Mutations in a two-helix minibinder against a Halobaculum nucleotidyltransferase domain

A loop tryptophan, the only tryptophan in the binding site, marks the target surface on a nucleotidyltransferase domain-containing protein from Halobaculum. Around it lie aromatic residues on strands, proline-containing loops and an alanine-rich helix. A 66-residue minibinder meets this surface with two helices. All structures and outcomes are computed, with a prediction rather than an assay deciding each comparison.

Target sequence: MGLSATQETVLDELVGRVPDGVTWCVFGSAAAALHGHDVEPSDIDVFTTEAGAERIRSVFPDAFVGTKELGVSQIDEYRMRGEEVEVVYSVSAKGNQEPLVDLADSEIGSSDGRGVPVLPVRPLVAAYRAMGKHDTAAELAEWFGIESD

Starting binder: SKTRKELAYERFVADFERLARDHERRRRELRARRKSPDDDREEYELTLEFQQQMFDLWVEWRKALQ

Structure prediction before any mutation:
Amino acid sequence: MGLSATQETVLDELVGRVPDGVTWCVFGSAAAALHGHDVEPSDIDVFTTEAGAERIRSVFPDAFVGTKELGVSQIDEYRMRGEEVEVVYSVSAKGNQEPLVDLADSEIGSSDGRGVPVLPVRPLVAAYRAMGKHDTAAELAEWFGIESD
Amino acid sequence: SKTRKELAYERFVADFERLARDHERRRRELRARRKSPDDDREEYELTLEFQQQMFDLWVEWRKALQ
Repeated sequence: MGLSATQETVLDELVGRVPDGVTWCVFGSAAAALHGHDVEPSDIDVFTTEAGAERIRSVFPDAFVGTKELGVSQIDEYRMRGEEVEVVYSVSAKGNQEPLVDLADSEIGSSDGRGVPVLPVRPLVAAYRAMGKHDTAAELAEWFGIESD
Repeated sequence: SKTRKELAYERFVADFERLARDHERRRRELRARRKSPDDDREEYELTLEFQQQMFDLWVEWRKALQ
């Protein structure tokens, strides 16, 4: 089991308190752990929209640490129960409006039925490979039984 | 025959994998031309662009499921 008990609690809080109208998903090593990979993540990475990030800041004002501005991308940093959570979004994208997405149907994106919206395994492996993390991508592909070159 | 949800998922994965391959190519080309530490900024910005594109594809997939 890769996620710590504290990390599981943080994810449950995100699912329980982030409004259903906010579009977000977990990616990175926390996503791998949610799919069953046996490596403890160092932090929890979340994608969302600009509007979603504002909603998340309003829900967790005491956990919010600050925002890093990196070109068109923004990263809101949170510390929740001692765990680092990074919420990544863009301010220049045409999608400033909150998309209407029903997250209740999360079976494809969750390995444990927890209801966490999560990047599926094949995209996750592809993302690691694209970022130059070839050893990690190969390890994940082998763990999950994904055929790739 | 595949359901609507299965087709939407397969389209998402195909598009995502194509995006990832394009990003890997662009990253390799950028790294082959690097001459200074300031070129690290371009690679970082490319990574952030890729992350946003991944999320956009994910959003489109989730909308197609509704």

Each trial mutates the working design, the best binder so far, and is compared with it. Mutations always refer to the binder.

Trial 1 makes p.Glu24His in the first helix, and the predicted complex seems more loosely bound. Histidine touches target Ala130 just as glutamate does, while distant binder Val59 loses target Pro99. These contacts do not clearly explain the decline, and the mutation is dropped.

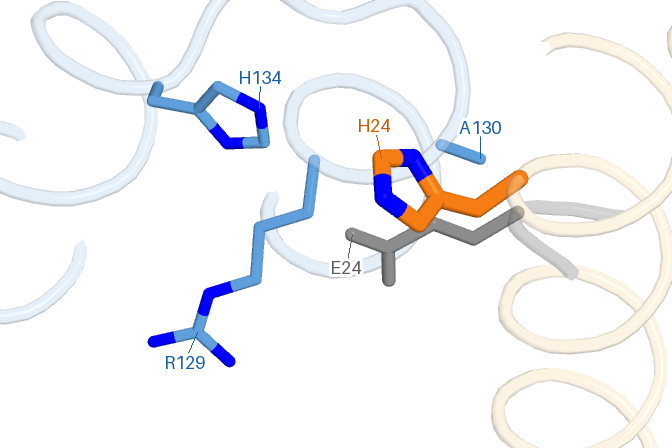
p.Glu24His near target Arg129, Ala130 and His134, with the old side chain gray, the new one orange and target residues blue. Dashes in these pictures mark polar contacts in a single prediction; the text counts only contacts that most of the models share.

In trial 2, the second-helix variant p.Tyr44Lys + p.Trp58Tyr + p.Trp61Tyr is predicted to be a much weaker binder. Lys44 gives up the contact with target Leu70. Tyr58 gains target Thr23 and a hydrogen bond to the Trp24 backbone but loses Pro117, while Tyr61 loses target Pro120 and only grazes Ile108. Reduced nonpolar coverage is a plausible cause, though no single mutation can be blamed.

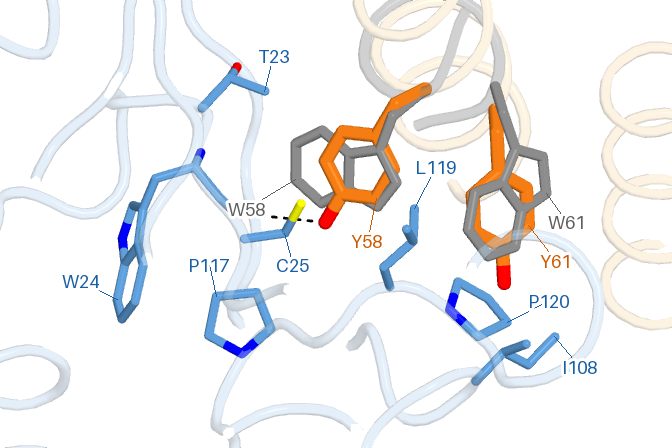
p.Trp58Tyr + p.Trp61Tyr with target Trp24, Cys25, Ile108, Pro117 and Pro120.

Trial 3 sets p.His23Tyr against the working design, and predicted binding is a tie. The larger first-helix ring keeps target Ala130 and reaches Met131, but binder Phe50 loses Met131, so one contact may simply replace another. His23 stays.

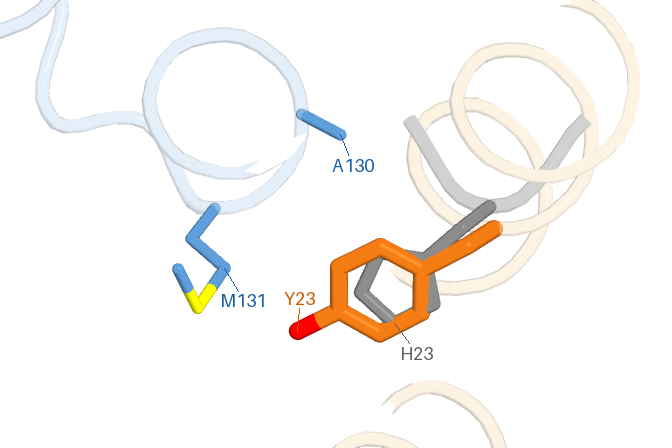
p.His23Tyr beside target Ala130 and Met131.

In trial 4, the expected effect of p.Phe16Leu is that binding gets much weaker. From the first helix, phenylalanine spans target Leu119, Pro123, Ala126 and Ala127, whereas leucine reaches only Pro123 and Ala126. Small alanines leave room for a broad ring, and leucine apparently cannot fill it.

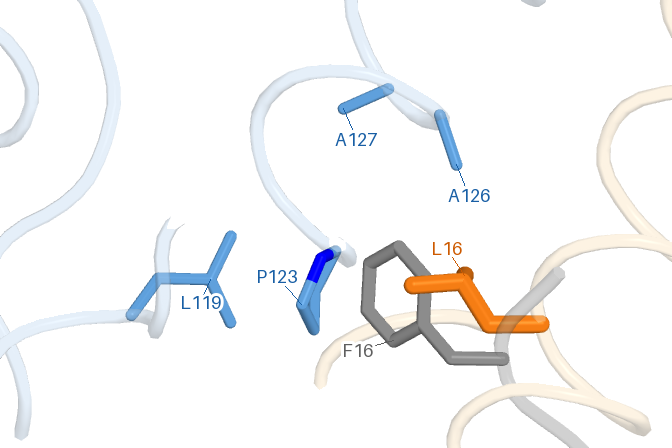
p.Phe16Leu with target Leu119, Pro123, Ala126 and Ala127.

Trial 5 introduces p.Trp58Phe, which strongly disfavors binding in the model. Phenylalanine keeps target Cys25 and picks up Thr23, but loses Trp24 and Pro117, and the binder shifts on the target. Tryptophan's double ring appears necessary to bridge these two loops.

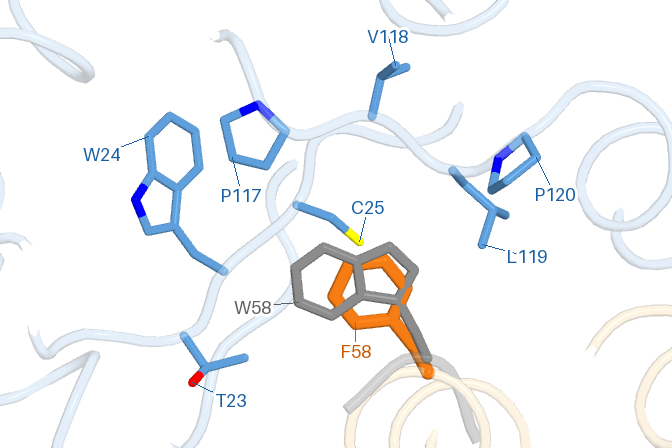
p.Trp58Phe with target Thr23, Trp24, Cys25 and Pro117.

With p.Phe16Gln in trial 6, the computed complex seems far more loosely bound. The variant cannot be placed reliably, so its contacts are unknown. Glutamine is polar and lacks a ring, making it a poor match for the nonpolar patch around target Pro123 and Ala127.

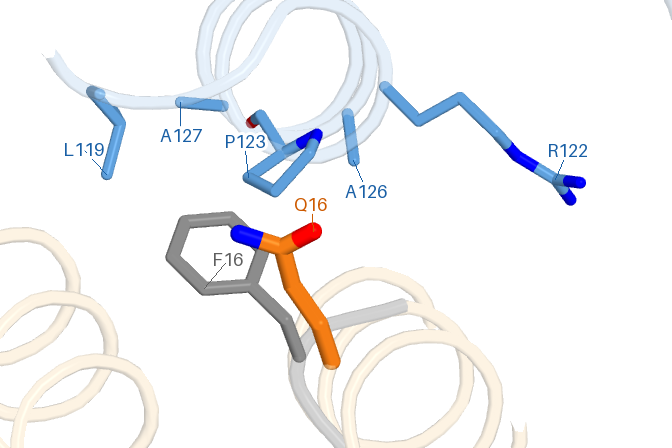
p.Phe16Gln with target Leu119, Pro123, Ala126 and Ala127.

The p.Phe50Tyr variant of trial 7 is predicted to be a much weaker binder. The original second-helix ring rests against target Ala127, Ala130 and Met131, and the variant has no dependable binding arrangement. The added hydroxyl may lack space or a hydrogen-bond partner on this nonpolar surface.

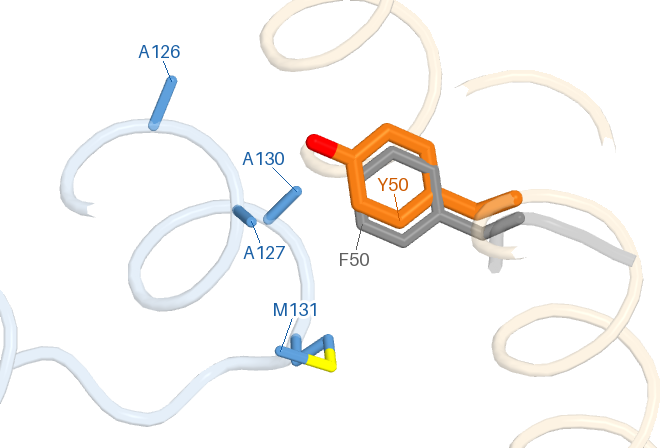
p.Phe50Tyr with target Ala127, Ala130 and Met131.

Trial 8 compares p.Lys5Arg + p.Phe12Trp + p.Glu24Ser, all in the first helix, with the working design, which holds a large predicted advantage. Originally Lys5 brushes target Asp105, Phe12 lies against target Pro120 and Pro123, and Glu24 meets target Ala130. The variant's placement is uncertain. Tryptophan might crowd the prolines, but the three effects cannot be separated.

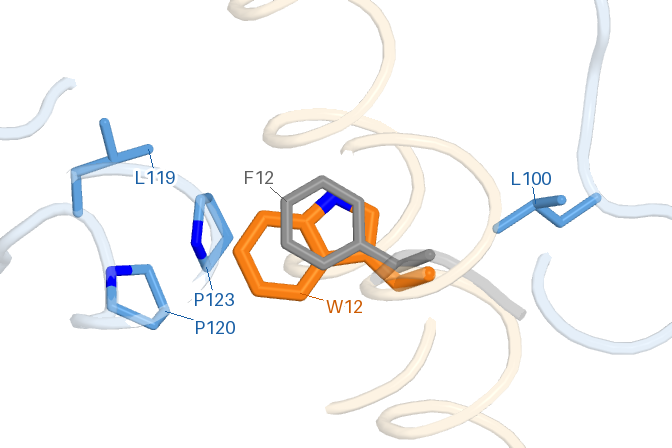
p.Phe12Trp with target Leu119, Pro120 and Pro123.

In trial 9, p.Phe55Gln is expected to make binding much weaker. This second-helix phenylalanine covers target Thr23, Trp24, Phe47, Thr48 and Thr49. Glutamine keeps Phe47, touches Tyr89, and hydrogen-bonds to Ser90 and the Thr48 backbone. Polar groups must shed water to form such bonds, which probably leaves too little gain to repay the lost ring contacts.

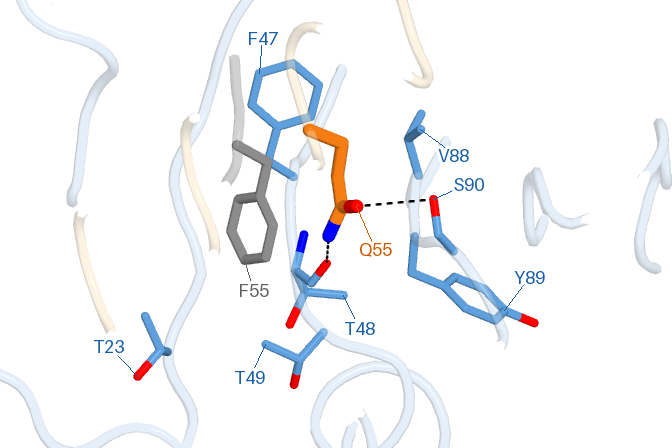
p.Phe55Gln with target Thr23, Phe47, Thr48, Tyr89 and Ser90.

Trial 10 places p.Lys63Asn near the end of the second helix, where it is predicted to strongly disfavor binding. Lysine's long chain lies along target Pro99 and Val101, while the shorter asparagine reaches only Pro99. Binder Phe55 also loses target Trp24. Shorter reach may contribute, though these changes hardly account for so large an effect.

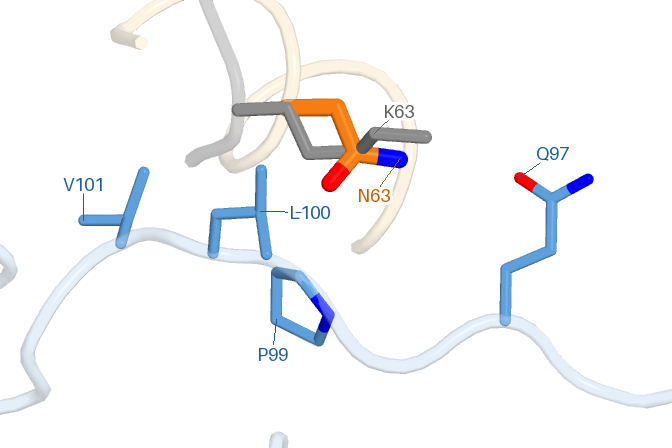
p.Lys63Asn with target Pro99, Leu100 and Val101.

With p.Tyr44Gly + p.Leu48Phe + p.Phe50Arg in trial 11, the modelled complex seems far more loosely bound. Gly44 and Phe48 both lose target Leu70, although Phe48 keeps Ser73 and adds Val72. Arg50 retains only target Ala130. A charge on this nonpolar patch and a helix-destabilizing glycine are both plausible costs, but neither is isolated.

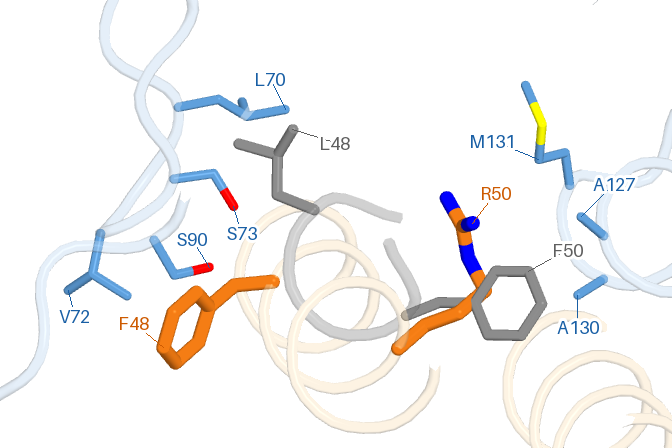
p.Leu48Phe + p.Phe50Arg with target Leu70, Val72, Ser73, Ala127, Ala130 and Met131.

The p.Phe12Tyr variant of trial 12 is predicted to be a much stronger binder. Tyrosine contacts target Pro120 and Pro123, as phenylalanine does, preserving a favorable pairing of aromatic ring and proline. Elsewhere, binder Trp58 gains target Leu119 and binder Phe55 loses target Trp24. No hydrogen bond from the hydroxyl appears, so the contacts leave the gain largely unexplained. This variant becomes the working design.

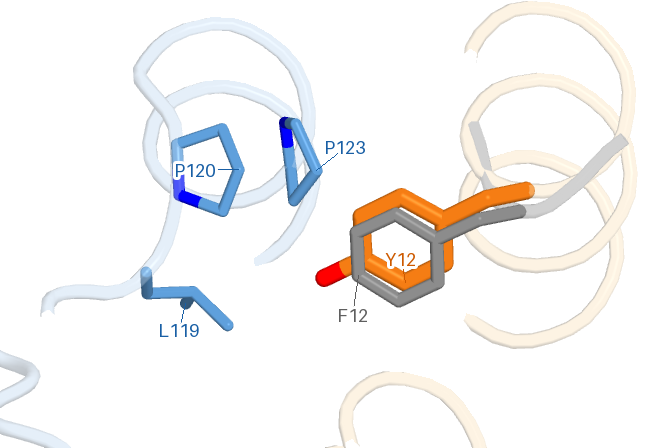
p.Phe12Tyr with target Leu119, Pro120 and Pro123.

Trial 13 sets p.Glu24Asp + p.Thr47Leu + p.Gln51Lys against the new working design, and the advantage in predicted binding goes to the variant. Asp24 keeps target Ala130. On the second helix, Leu47 settles against target Met131, which threonine only skims, and Lys51 adds target Val88 to its contacts with Phe27 and Phe47. Longer hydrocarbon chains plausibly improve the fit, but the credit is shared. All three mutations are carried forward.

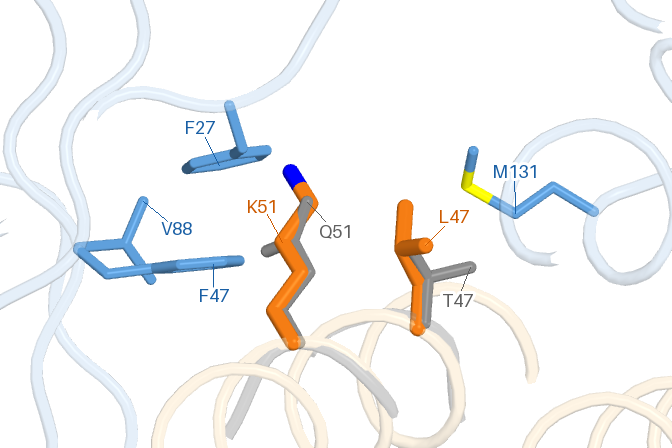
p.Thr47Leu + p.Gln51Lys with target Phe27, Phe47, Val88 and Met131.

In trial 14, the computed effect of p.Phe55His is that binding gets much weaker. Histidine leaves target Thr23 and Thr49 for Val88, Tyr89 and Ser90, hydrogen-bonding to Ser90 and the Thr48 backbone. Glutamine makes the same bonds with a similar outcome, suggesting that this position needs a nonpolar side chain and that a polar ring is no substitute.

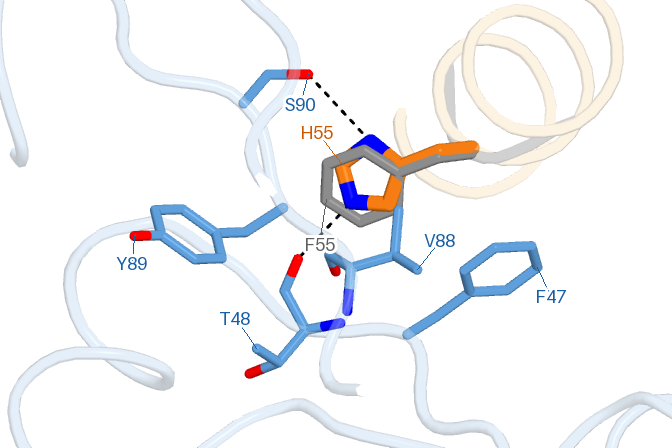
p.Phe55His with target Phe47, Thr48, Val88, Tyr89 and Ser90, the old binder laid onto the new pose.

Trial 15 applies p.Phe16Leu to the current working design, where it strongly disfavors predicted binding. Leucine now touches only target Pro123, losing Leu119, Ala126 and Ala127. The mutations adopted since trial 4 do not seem to relieve the need for a broad ring here.

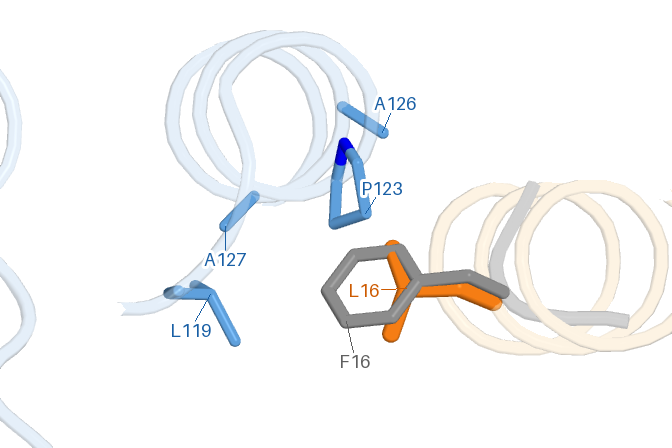
p.Phe16Leu with target Leu119, Pro123, Ala126 and Ala127.

With p.Leu48Gly + p.Lys51Gln + p.Trp58Tyr in trial 16, the predicted complex seems more loosely bound. Gly48 trades side-chain contacts with target Leu70, Ser73 and Ile75 for a backbone hydrogen bond to Ser73. Gln51 also bonds to target Ser73 but loses Phe27, and Tyr58 retains only target Cys25. The result fits a loss of nonpolar contact, without singling out one mutation.

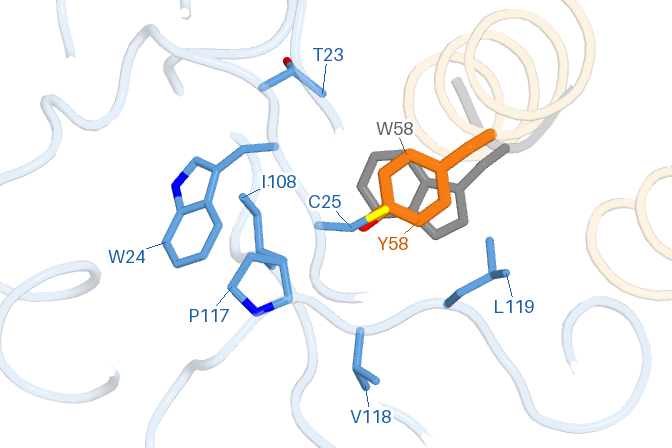
p.Trp58Tyr with target Trp24, Cys25, Pro117 and Leu119.

The p.Val13Ile + p.Glu17Arg + p.Tyr44Met variant of trial 17 is predicted to be an equivalent binder. Ile13 adds target Pro123 to its contact with Arg122, and Met44 keeps target Leu70. Arg17 replaces a salt bridge to target Arg122 with a close pairing of like charges. Either the bridge contributes little or the other changes compensate. The working design is unchanged.

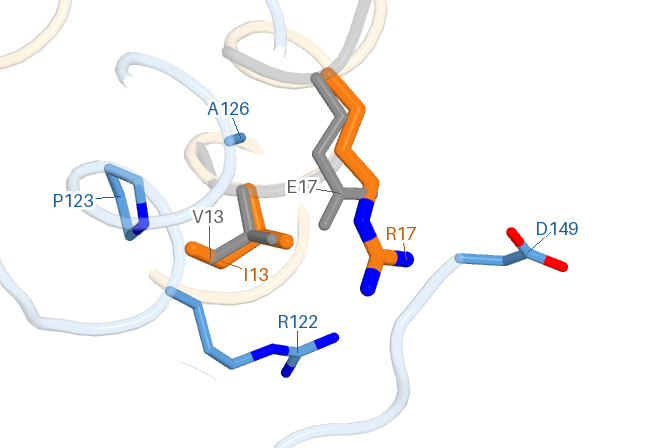
p.Val13Ile + p.Glu17Arg with target Arg122, Pro123 and Ala126.

The best design overall is that of trial 13, carrying p.Phe12Tyr + p.Glu24Asp + p.Thr47Leu + p.Gln51Lys. Its interface is modelled with confidence, and its predicted binding is far stronger than that of the starting binder.

Final binder: SKTRKELAYERYVADFERLARDHDRRRRELRARRKSPDDDREEYELLLEFKQQMFDLWVEWRKALQ

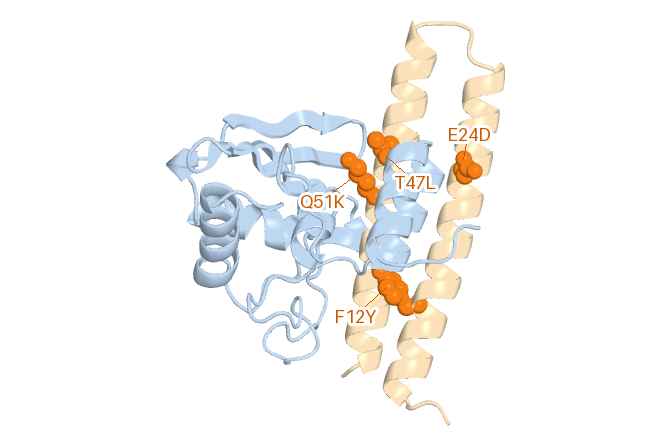
The whole final complex, with the target pale blue, the binder pale orange and side chains that differ from the start as orange spheres.

For this target, the predictions favor an interface carried by aromatic side chains. On the binder's first helix, they favor tyrosine at position 12, against target Pro120 and Pro123, and phenylalanine at 16, across target Leu119 and the alanine-rich helix. On the second, they favor phenylalanine at 50, against target Ala127, Ala130 and Met131, phenylalanine at 55, over target Phe47, and tryptophan at 58, between target Trp24 and Pro117. Leucine at binder position 47, lysine at 51 and aspartate at 24 are favored as a set, and lysine is preferred to asparagine at 63. Position 23 accepts histidine or tyrosine, and the salt bridge to target Arg122 may be dispensable.

The predictions argue against smaller side chains at binder positions 16 and 58, a hydroxyl on the ring at 50, histidine at 24, and polar replacements at 55, even those that form new hydrogen bonds.